# Reading an antibody interface with a cyclophilin-like protein

The starting design is an antibody Fv whose two chains, VH and VL, sit against a cyclophilin TM1367-like domain-containing protein from the TACK group.

Target: MKRLRVYTKATGFVEIELLYDRNPKTVNAVLRVLPIESMALRWGDEVYFEVPVYIEKENAQEIVEKGDVAYWDTGHCICIFFGPTPATMRDEIRAAEPVNVFGRVIGDPEVFRRVRSGDKIRLELVRS

Starting design: VH: QVQLVQSGGGLVKPGGSLRLSCAASGFPFIYNDLSWIRQAPGKGLEWVSDILNDDGRTEYADFVKGRLTISRDNVKNSMYLHMNSLRVEDTAVYYCARVGPPFHVWGQGTLVTVSA VL: EIVMTQSPGTLSLSPGETATLSCRASQMLRGAFLAWYQQRRGQAPRLLIYGVSKRKTDTPDRFRGSGSGTDFILTISRLEPEDFAVYYCQYYYLGTLTFGQGTKLEIK

Co-folded model of the target and the binder:
């Protein structure tokens, strides 16, 4: 199975497993543009960054799980969720609008709390 | 219901001070970035200041020149604009706003008049 | 710093016509954080379009946003009396919030 890794100075390398069965078109679209270098933005307990991916909602969902990695079509961003967001109402993790979940953080997603808006972020394929 | 309710405007002399208040309800205040935006009579919208949710970082427009200070109280779900050394050109309607996804909400506006 | 320049400053049209409002950025914009606001006389600004082209739920489908890079357009088809107002483009990225100077759409 292919894996991705994301790098910031604050977190070091963090690996991401791909969820092909959830949103396969989104997985393939992301793979085609790797490596990605971008700039991180914080939105509560979410880190997101612009990517050169231009696809629509697939099997999108608004409620996500801790460690979910998703594509947000409106902003053309990849989103990494690690806790409540400005859209969260109760004991949930909620995206701003439905997003295409295509990956899951391997390990403890709480490391992304160290990331600040403006930090450089890189996403790449892990060679096997 | 999601809303921002403003208070604290009024008439003040040049060199004076004023504090504007913005109380939030209906959304989780602590997770949100907030802004002050002003509009002078007959003029367009002008950004004044932001306060971010992640570490409380503040950003200011250049014309502020250290005279205006934004702050937030996450216990009271309130944001403030502390205005000092006011000038006639600061006369405007001041809006607090939550701008950006997933929703945009603006306060009703508060008039600040700086006049001798 | 990013400057947003709107044109025309004033646009005079009649109900039923189509308005085309332009917003030009001083440099290429990152992401789809461009929005369009409507402000009617005596009211707070109201969001119409976000992410360049996404209509807010209560925005009529006669409002359409488009553009990329430095050039952005708001098109209002089949103008209705309530559409005669001031329109602002707005950009937000990395804590920087900028408005265009506005386009006044007035009834001929």
């Amino acid at each position: 199975m292919k894996r991705l890794r994301v790098y910031t100075k604050a977190t070091g390398f963090v690996e991401i497993e791909l969820l092909y069965d959830r949103n396969p078109k989104t997985v393939n679209a992301v793979l085609r543009v790797l490596p990605i270098e971008s700039m991180a933005l914080r939105w509560g307990d979410e880190v997101y960054f612009e990517v050169p991916v231009y696809i629509e909602k697939e099997n999108a969902q608004e409620i996500v799980e801790k460690g979910d990695v998703a594509y947000w079509d409106t902003g053309h961003c990849i989103c990494i969720f690690f806790g409540p967001t400005p859209a969260t109402m109760r004991d949930e993790i909620r995206a701003a609008e439905p997003v295409n979940v295509f990956g899951r953080v391997i390990g403890d997603p709480e490391v992304f709390r160290r990331v600040r808006s403006g930090d450089k972020i890189r996403l790449e394929l892990v060679r096997s | 219901q999601v809303q921002l309710v403003q208070s604290g405007g009024g008439l003040v002399k040049p060199g004076g001070s004023l504090r504007l208040s913005c109380a939030a309800s209906g959304f989780p205040f602590i997770y949100n970035d907030l802004s002050w935006i002003r509009q002078a009579p007959g003029k367009g919208l002008e950004w004044v200041s932001d306060i971010l949710n992640d570490d409380g970082r503040t950003e200011y427009a250049d014309f502020v020149k250290g005279r205006l200070t934004i702050s937030r109280d996450n216990v009271k779900n309130s944001m403030y604009l502390h205005m000092n050394s006011l000038r006639v050109e600061d006369t405007a309607v001041y809006y607090c706003a939550r701008v950006g996804p997933p929703f945009h909400v603006w306060g009703q506006g508060t008039l600040v008049t700086v006049s001798a | 710093e990013i400057v947003m320049t709107q044109s025309p400053g004033t646009l005079s049209l009649s109900p039923g016509e189509t308005a085309t409002l332009s917003c030009r950025a001083s440099q290429m914009l990152r992401g789809a954080f461009l929005a369009w606001y409507q402000q009617r006389r005596g009211q707070a600004p109201r969001l119409l379009i976000y992410g360049v082209s996404k209509r807010k739920t209560d925005t009529p489908d006669r409002f359409r946003g488009s553009g990329s890079g430095t050039d952005f357009i708001l098109t209002i088809s089949r103008l209705e009396p309530e559409d005669f107002a001031v329109y602002y483009c707005q950009y937000y990225y990395l804590g920087t919030l900028t408005f265009g100077q506005g386009t006044k759409l007035e009834i001929k």

Numbering is sequential along each chain. CDR-H1 lies on a target loop carrying Pro84, Pro86 and Met89, CDR-H2 meets target Arg42, and CDR-H3 rests on target Trp43, Ala87 and Ala96. VL covers target Met39, Leu41, Tyr48 and Trp72, with polar contacts to target Glu50 and Asp73. Every structure and change in binding here comes from prediction, not measurement.

## VH tyrosine 31 to glutamate

Q: VH Tyr31, in CDR-H1, leans on target Pro84. What happens when it becomes glutamate?

A: Computed binding goes down, so tyrosine stays. The variant cannot be placed reliably, but a charged side chain is probably a poor replacement for a ring lying against proline.

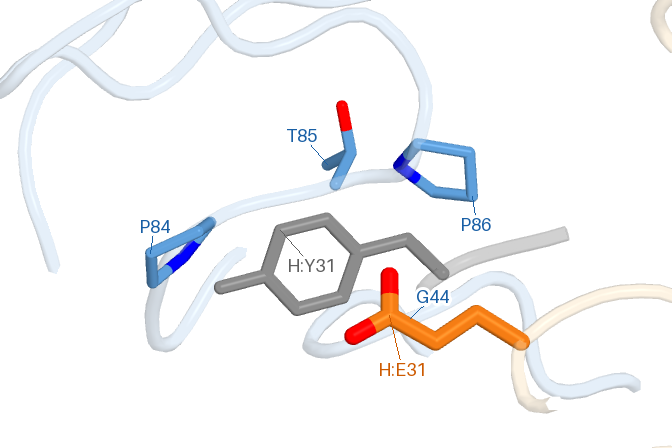
VH tyrosine 31 to glutamate, with the old side chain gray, the new one orange, and target Gly44, Pro84, Thr85 and Pro86 blue. In every panel, a dashed line is a polar contact in that particular model; the text follows the consensus of the predictions, so the two can differ.

## VL arginine 30 to asparagine

Q: In CDR-L1, VL Arg30 only grazes target Glu50. How does asparagine compare?

A: Computed binding goes up, and this becomes the best design so far. VL Asn30 hydrogen bonds to target Glu50 and the backbone of target Gly75, suggesting that a short amide fits where a long cation does not. VL Ala32 also gains target Trp72, while VL Phe33 and Lys54 stop packing against target Leu41 and Thr74, respectively.

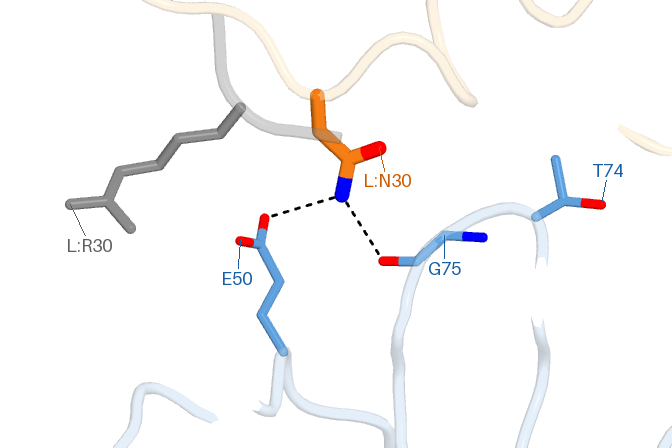
VL arginine 30 to asparagine near target Glu50, Thr74 and Gly75, with the old binder overlaid on the new pose.

## VH arginine 57 to aspartate

Q: VH Arg57, in CDR-H2, has no lasting target contact at this step. What does reversing its charge with aspartate do?

A: Computed binding goes down, and arginine remains. VH Asp57 does lie against target Arg116 and form a salt bridge with it, so the contacts do not explain the loss.

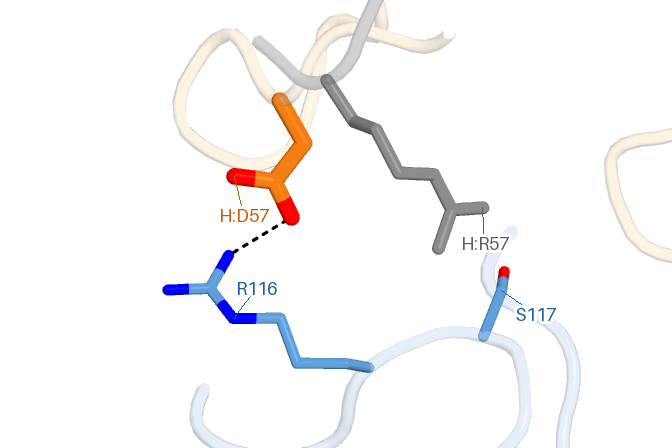
VH arginine 57 to aspartate beside target Arg116 and Ser117.

## VL phenylalanine 33 to tyrosine

Q: VL Phe33, in CDR-L1, nestles against target Tyr48 and Trp72. What follows when tyrosine adds a hydroxyl?

A: The substitution is dropped because computed binding goes down. The new ring keeps target Trp72 but loses Tyr48. Accommodating a polar hydroxyl may shift it within this aromatic patch.

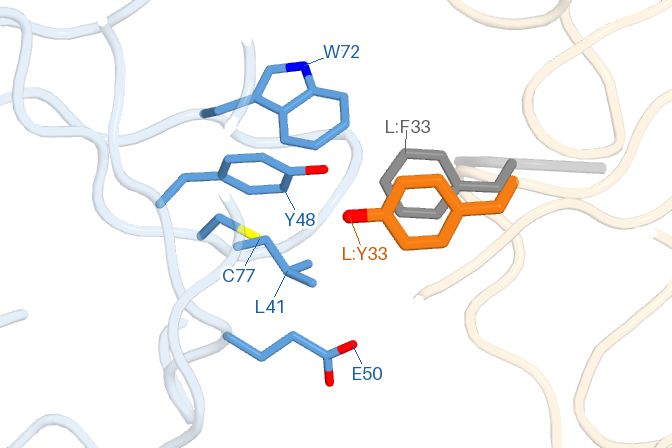
VL phenylalanine 33 to tyrosine among target Leu41, Tyr48, Glu50 and Trp72.

## VL lysine 54 to serine

Q: VL Lys54, in CDR-L2, hydrogen bonds to target Thr74 and forms a salt bridge with target Glu97. How does serine fare?

A: Computed binding goes down, leaving lysine in place. Serine holds no stable contact, presumably because it is short and has no charge to pair with the glutamate.

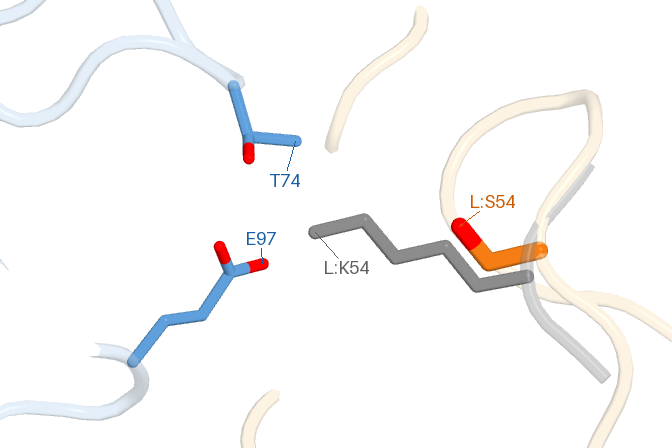
VL lysine 54 to serine beside target Thr74 and Glu97.

## VL phenylalanine 33 to alanine

Q: Suppose VL Phe33, still against target Tyr48 and Trp72, becomes alanine. What should we expect?

A: Computed binding goes down sharply, and phenylalanine is kept. No dependable pose emerges. A methyl group probably cannot cover the aromatic surface that the phenyl ring does.

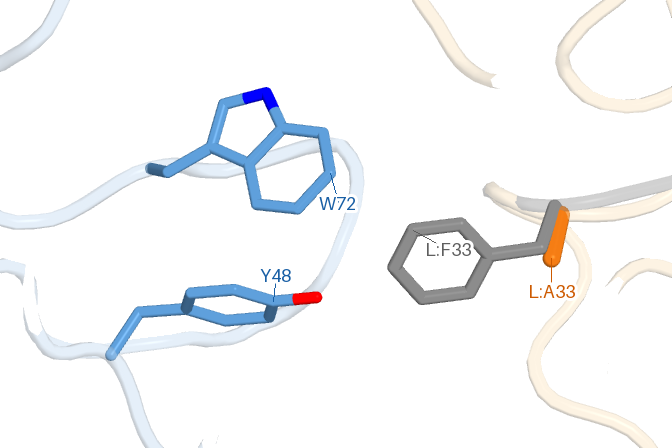
VL phenylalanine 33 to alanine near target Tyr48 and Trp72, with the variant overlaid on the earlier design's pose.

## VH arginine 98 to glutamine

Q: VH Arg98, in CDR-H3, brushes target Pro86. What comes of swapping it for neutral glutamine?

A: Computed binding is about level, and the substitution is not adopted. Glutamine makes no persistent contact, while VH Pro102 picks up target Pro86. The arginine's charge seems to contribute little.

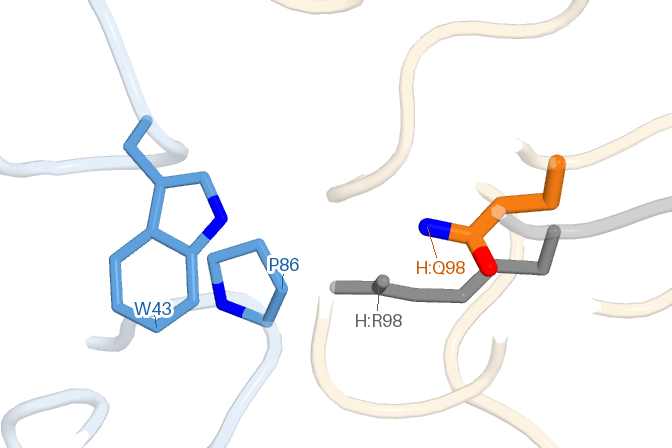
VH arginine 98 to glutamine with target Trp43 and Pro86.

## VH asparagine 53 to aspartate

Q: VH Asn53, in CDR-H2, lightly touches target Gly44. Where does aspartate, similar in shape but negative, take us?

A: Computed binding goes down, so asparagine stays. Aspartate also just skims target Gly44, and VH Pro28 loses target Met89. Repulsion from the neighbouring target Asp45 is one possible cause.

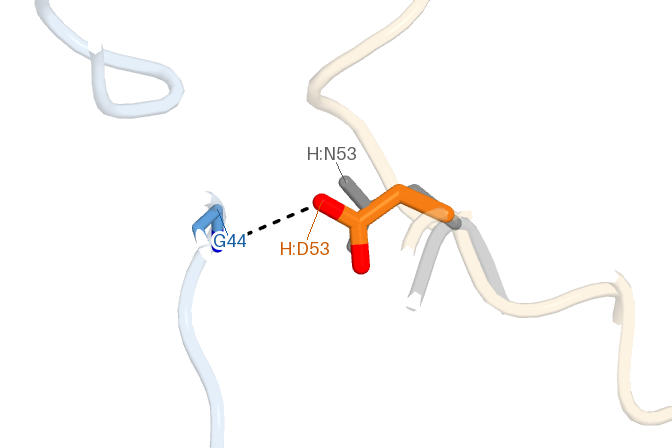
VH asparagine 53 to aspartate beside target Gly44.

## VL asparagine 30 to serine

Q: VL Asn30 hydrogen bonds to target Glu50 and the target Gly75 backbone. What about serine, another polar residue?

A: Computed binding goes down a long way, and asparagine is retained. The variant's pose is uncertain, but a shorter side chain with a lone hydroxyl may be unable to span both partners.

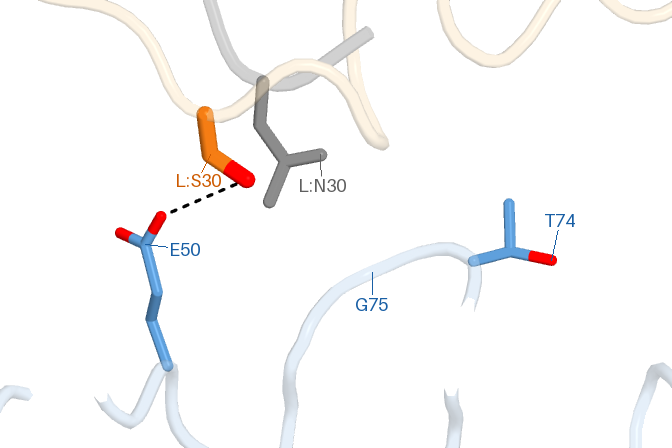
VL asparagine 30 to serine near target Glu50, Thr74 and Gly75.

## VL lysine 54 to leucine

Q: VL Lys54 engages target Thr74 and Glu97. Which way does hydrophobic leucine move the prediction?

A: Lysine stays, as computed binding goes down steeply. Leucine has only a glancing contact with target Thr74. It cannot form a salt bridge and, unlike serine, offers this polar patch no hydrogen-bonding group, which may explain the larger loss.

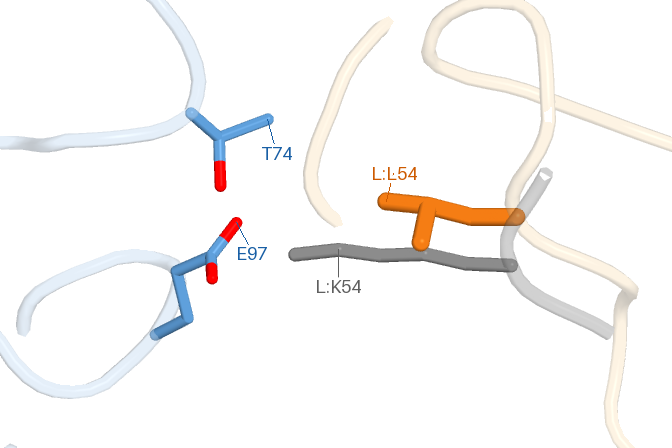
VL lysine 54 to leucine with target Thr74 and Glu97.

## VH asparagine 32 to isoleucine

Q: VH Asn32, in CDR-H1, makes only faint contact with target Pro86. What does isoleucine do there?

A: Computed binding goes down by a wide margin, and the substitution is discarded. With no trustworthy pose, the contacts give no explanation. Perhaps asparagine supports a loop shape that branched isoleucine disturbs.

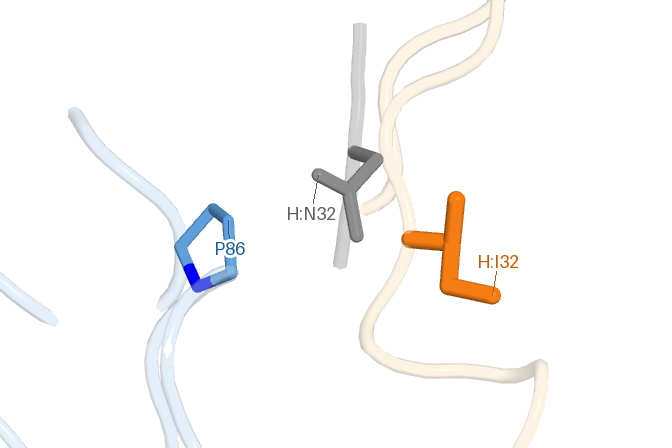
VH asparagine 32 to isoleucine beside target Pro86.

## VH aspartate 33 to glutamine

Q: VH Asp33, also in CDR-H1, has no consistent partner on the target. What happens when it becomes glutamine?

A: Computed binding goes up, making this the best design so far. Glutamine has no regular partner either, but VH Arg57 now lies against target Arg116, and VL Asn30 against target Gly75. The effect appears indirect, perhaps through the removal of a charge or a shift in the loops.

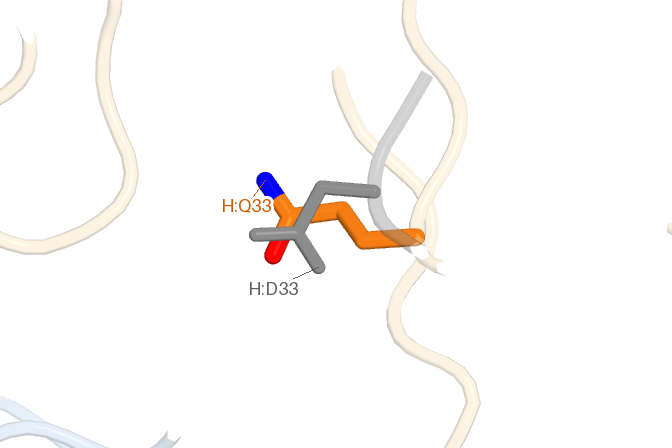
VH aspartate 33 to glutamine, with no target residue near enough to draw.

## VH tyrosine 31 to leucine

Q: VH Tyr31 now rests on both target Pro84 and Thr88. How does leucine do in its place?

A: Computed binding goes down, and tyrosine remains. Leucine keeps target Pro84 but misses Thr88, suggesting that a broad ring spans this loop better. Elsewhere, VH Pro101 loses target Ala96, while VH Arg57 gains a hydrogen bond to the target Ser117 backbone.

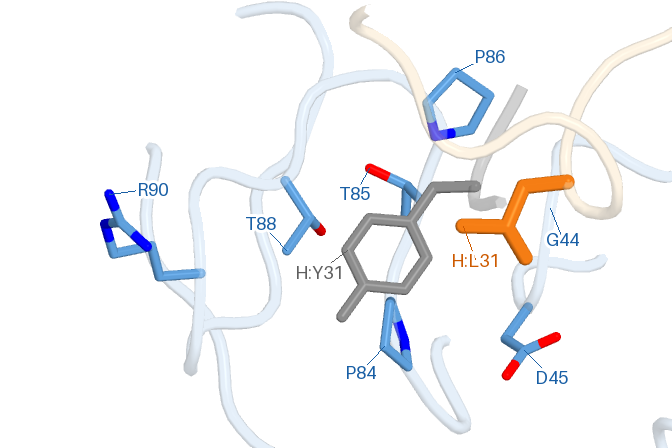
VH tyrosine 31 to leucine near target Pro84, Thr85, Pro86 and Thr88.

## VH arginine 57 to aspartate, with VH Gln33 present

Q: VH Arg57 now touches target Arg116, bringing two positive charges close together. What does aspartate do at this step?

A: Computed binding goes up, and the substitution joins the best design so far. VH Asp57 packs against target Arg116 and forms a salt bridge, plausibly turning repulsion into attraction. VH Leu52 gains target Arg42, and VH Asn53 settles on target Gly44 and hydrogen bonds to target Asp45. VL Asn30 and Leu94 lose their packing against target Gly75 and Leu41, respectively.

The same substitution makes the same bridge in the earlier step, with the opposite outcome. The backgrounds differ only at VH position 33, so glutamine there may let CDR-H2 sit where the bridge pays off.

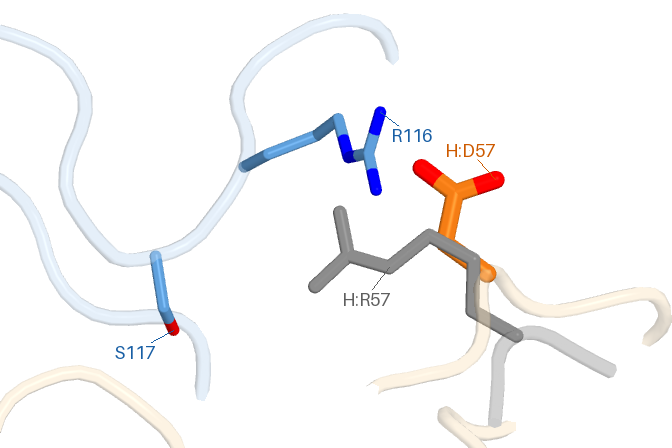
VH arginine 57 to aspartate with target Arg116 and Ser117.

## VL lysine 54 to tyrosine

Q: VL Lys54 still pairs with target Glu97. What is the effect of tyrosine, both aromatic and polar?

A: Computed binding goes down, so lysine is kept. Tyrosine finds no lasting contact. As with serine and leucine, the missing positive charge is the likely cost.

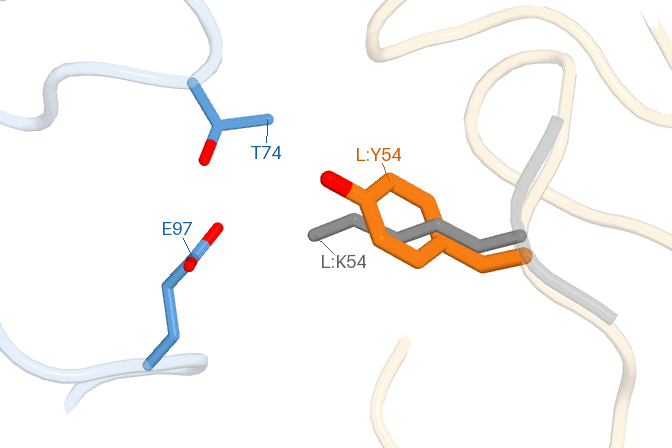
VL lysine 54 to tyrosine near target Thr74 and Glu97.

## VH tyrosine 31 to phenylalanine

Q: VH Tyr31 lies across target Pro84 and Thr88. What happens with phenylalanine, which has no hydroxyl?

A: Computed binding holds roughly steady, and tyrosine stays. Phenylalanine contacts the same residues, so the ring seems to matter more than the hydroxyl.

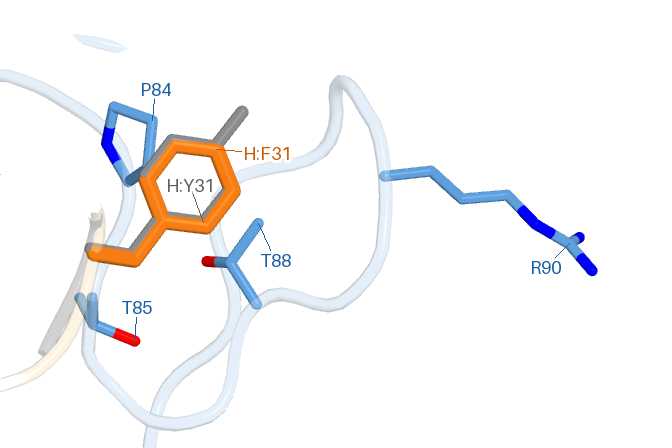
VH tyrosine 31 to phenylalanine beside target Pro84, Thr85, Thr88 and Arg90.

## The substitutions taken together

The best design overall carries VL arginine 30 to asparagine, VH aspartate 33 to glutamine and VH arginine 57 to aspartate. Computed binding goes up greatly from the start, and the interface is predicted with confidence.

Final design: VH: QVQLVQSGGGLVKPGGSLRLSCAASGFPFIYNQLSWIRQAPGKGLEWVSDILNDDGDTEYADFVKGRLTISRDNVKNSMYLHMNSLRVEDTAVYYCARVGPPFHVWGQGTLVTVSA VL: EIVMTQSPGTLSLSPGETATLSCRASQMLNGAFLAWYQQRRGQAPRLLIYGVSKRKTDTPDRFRGSGSGTDFILTISRLEPEDFAVYYCQYYYLGTLTFGQGTKLEIK

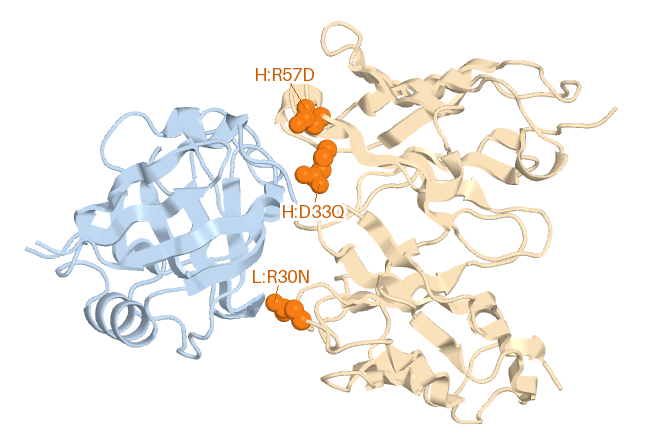
The whole final complex, with the target pale blue, the binder pale orange and the side chains that differ from the start as orange spheres.

What does this target want from a binder? The predictions favor aromatic rings at two sites. VH position 31 takes tyrosine or phenylalanine against target Pro84 and Thr88, in preference to leucine or glutamate. VL position 33, against target Tyr48 and Trp72, is more selective, preferring phenylalanine to tyrosine and especially to alanine.

Around these rings, the predictions favor neutral amides: VL Asn30 at target Glu50 and the Gly75 backbone, VH Asn53 at target Gly44 and Asp45, and VH Asn32 at target Pro86. They also favor complementary charges, with VL Lys54 facing target Glu97 and VH Asp57 facing target Arg116, although the latter helps only once VH Gln33 is present.

The changes to avoid, by these predictions, are shrinking either ring, removing the charge of VL Lys54, and placing serine at VL 30, isoleucine at VH 32 or aspartate at VH 53.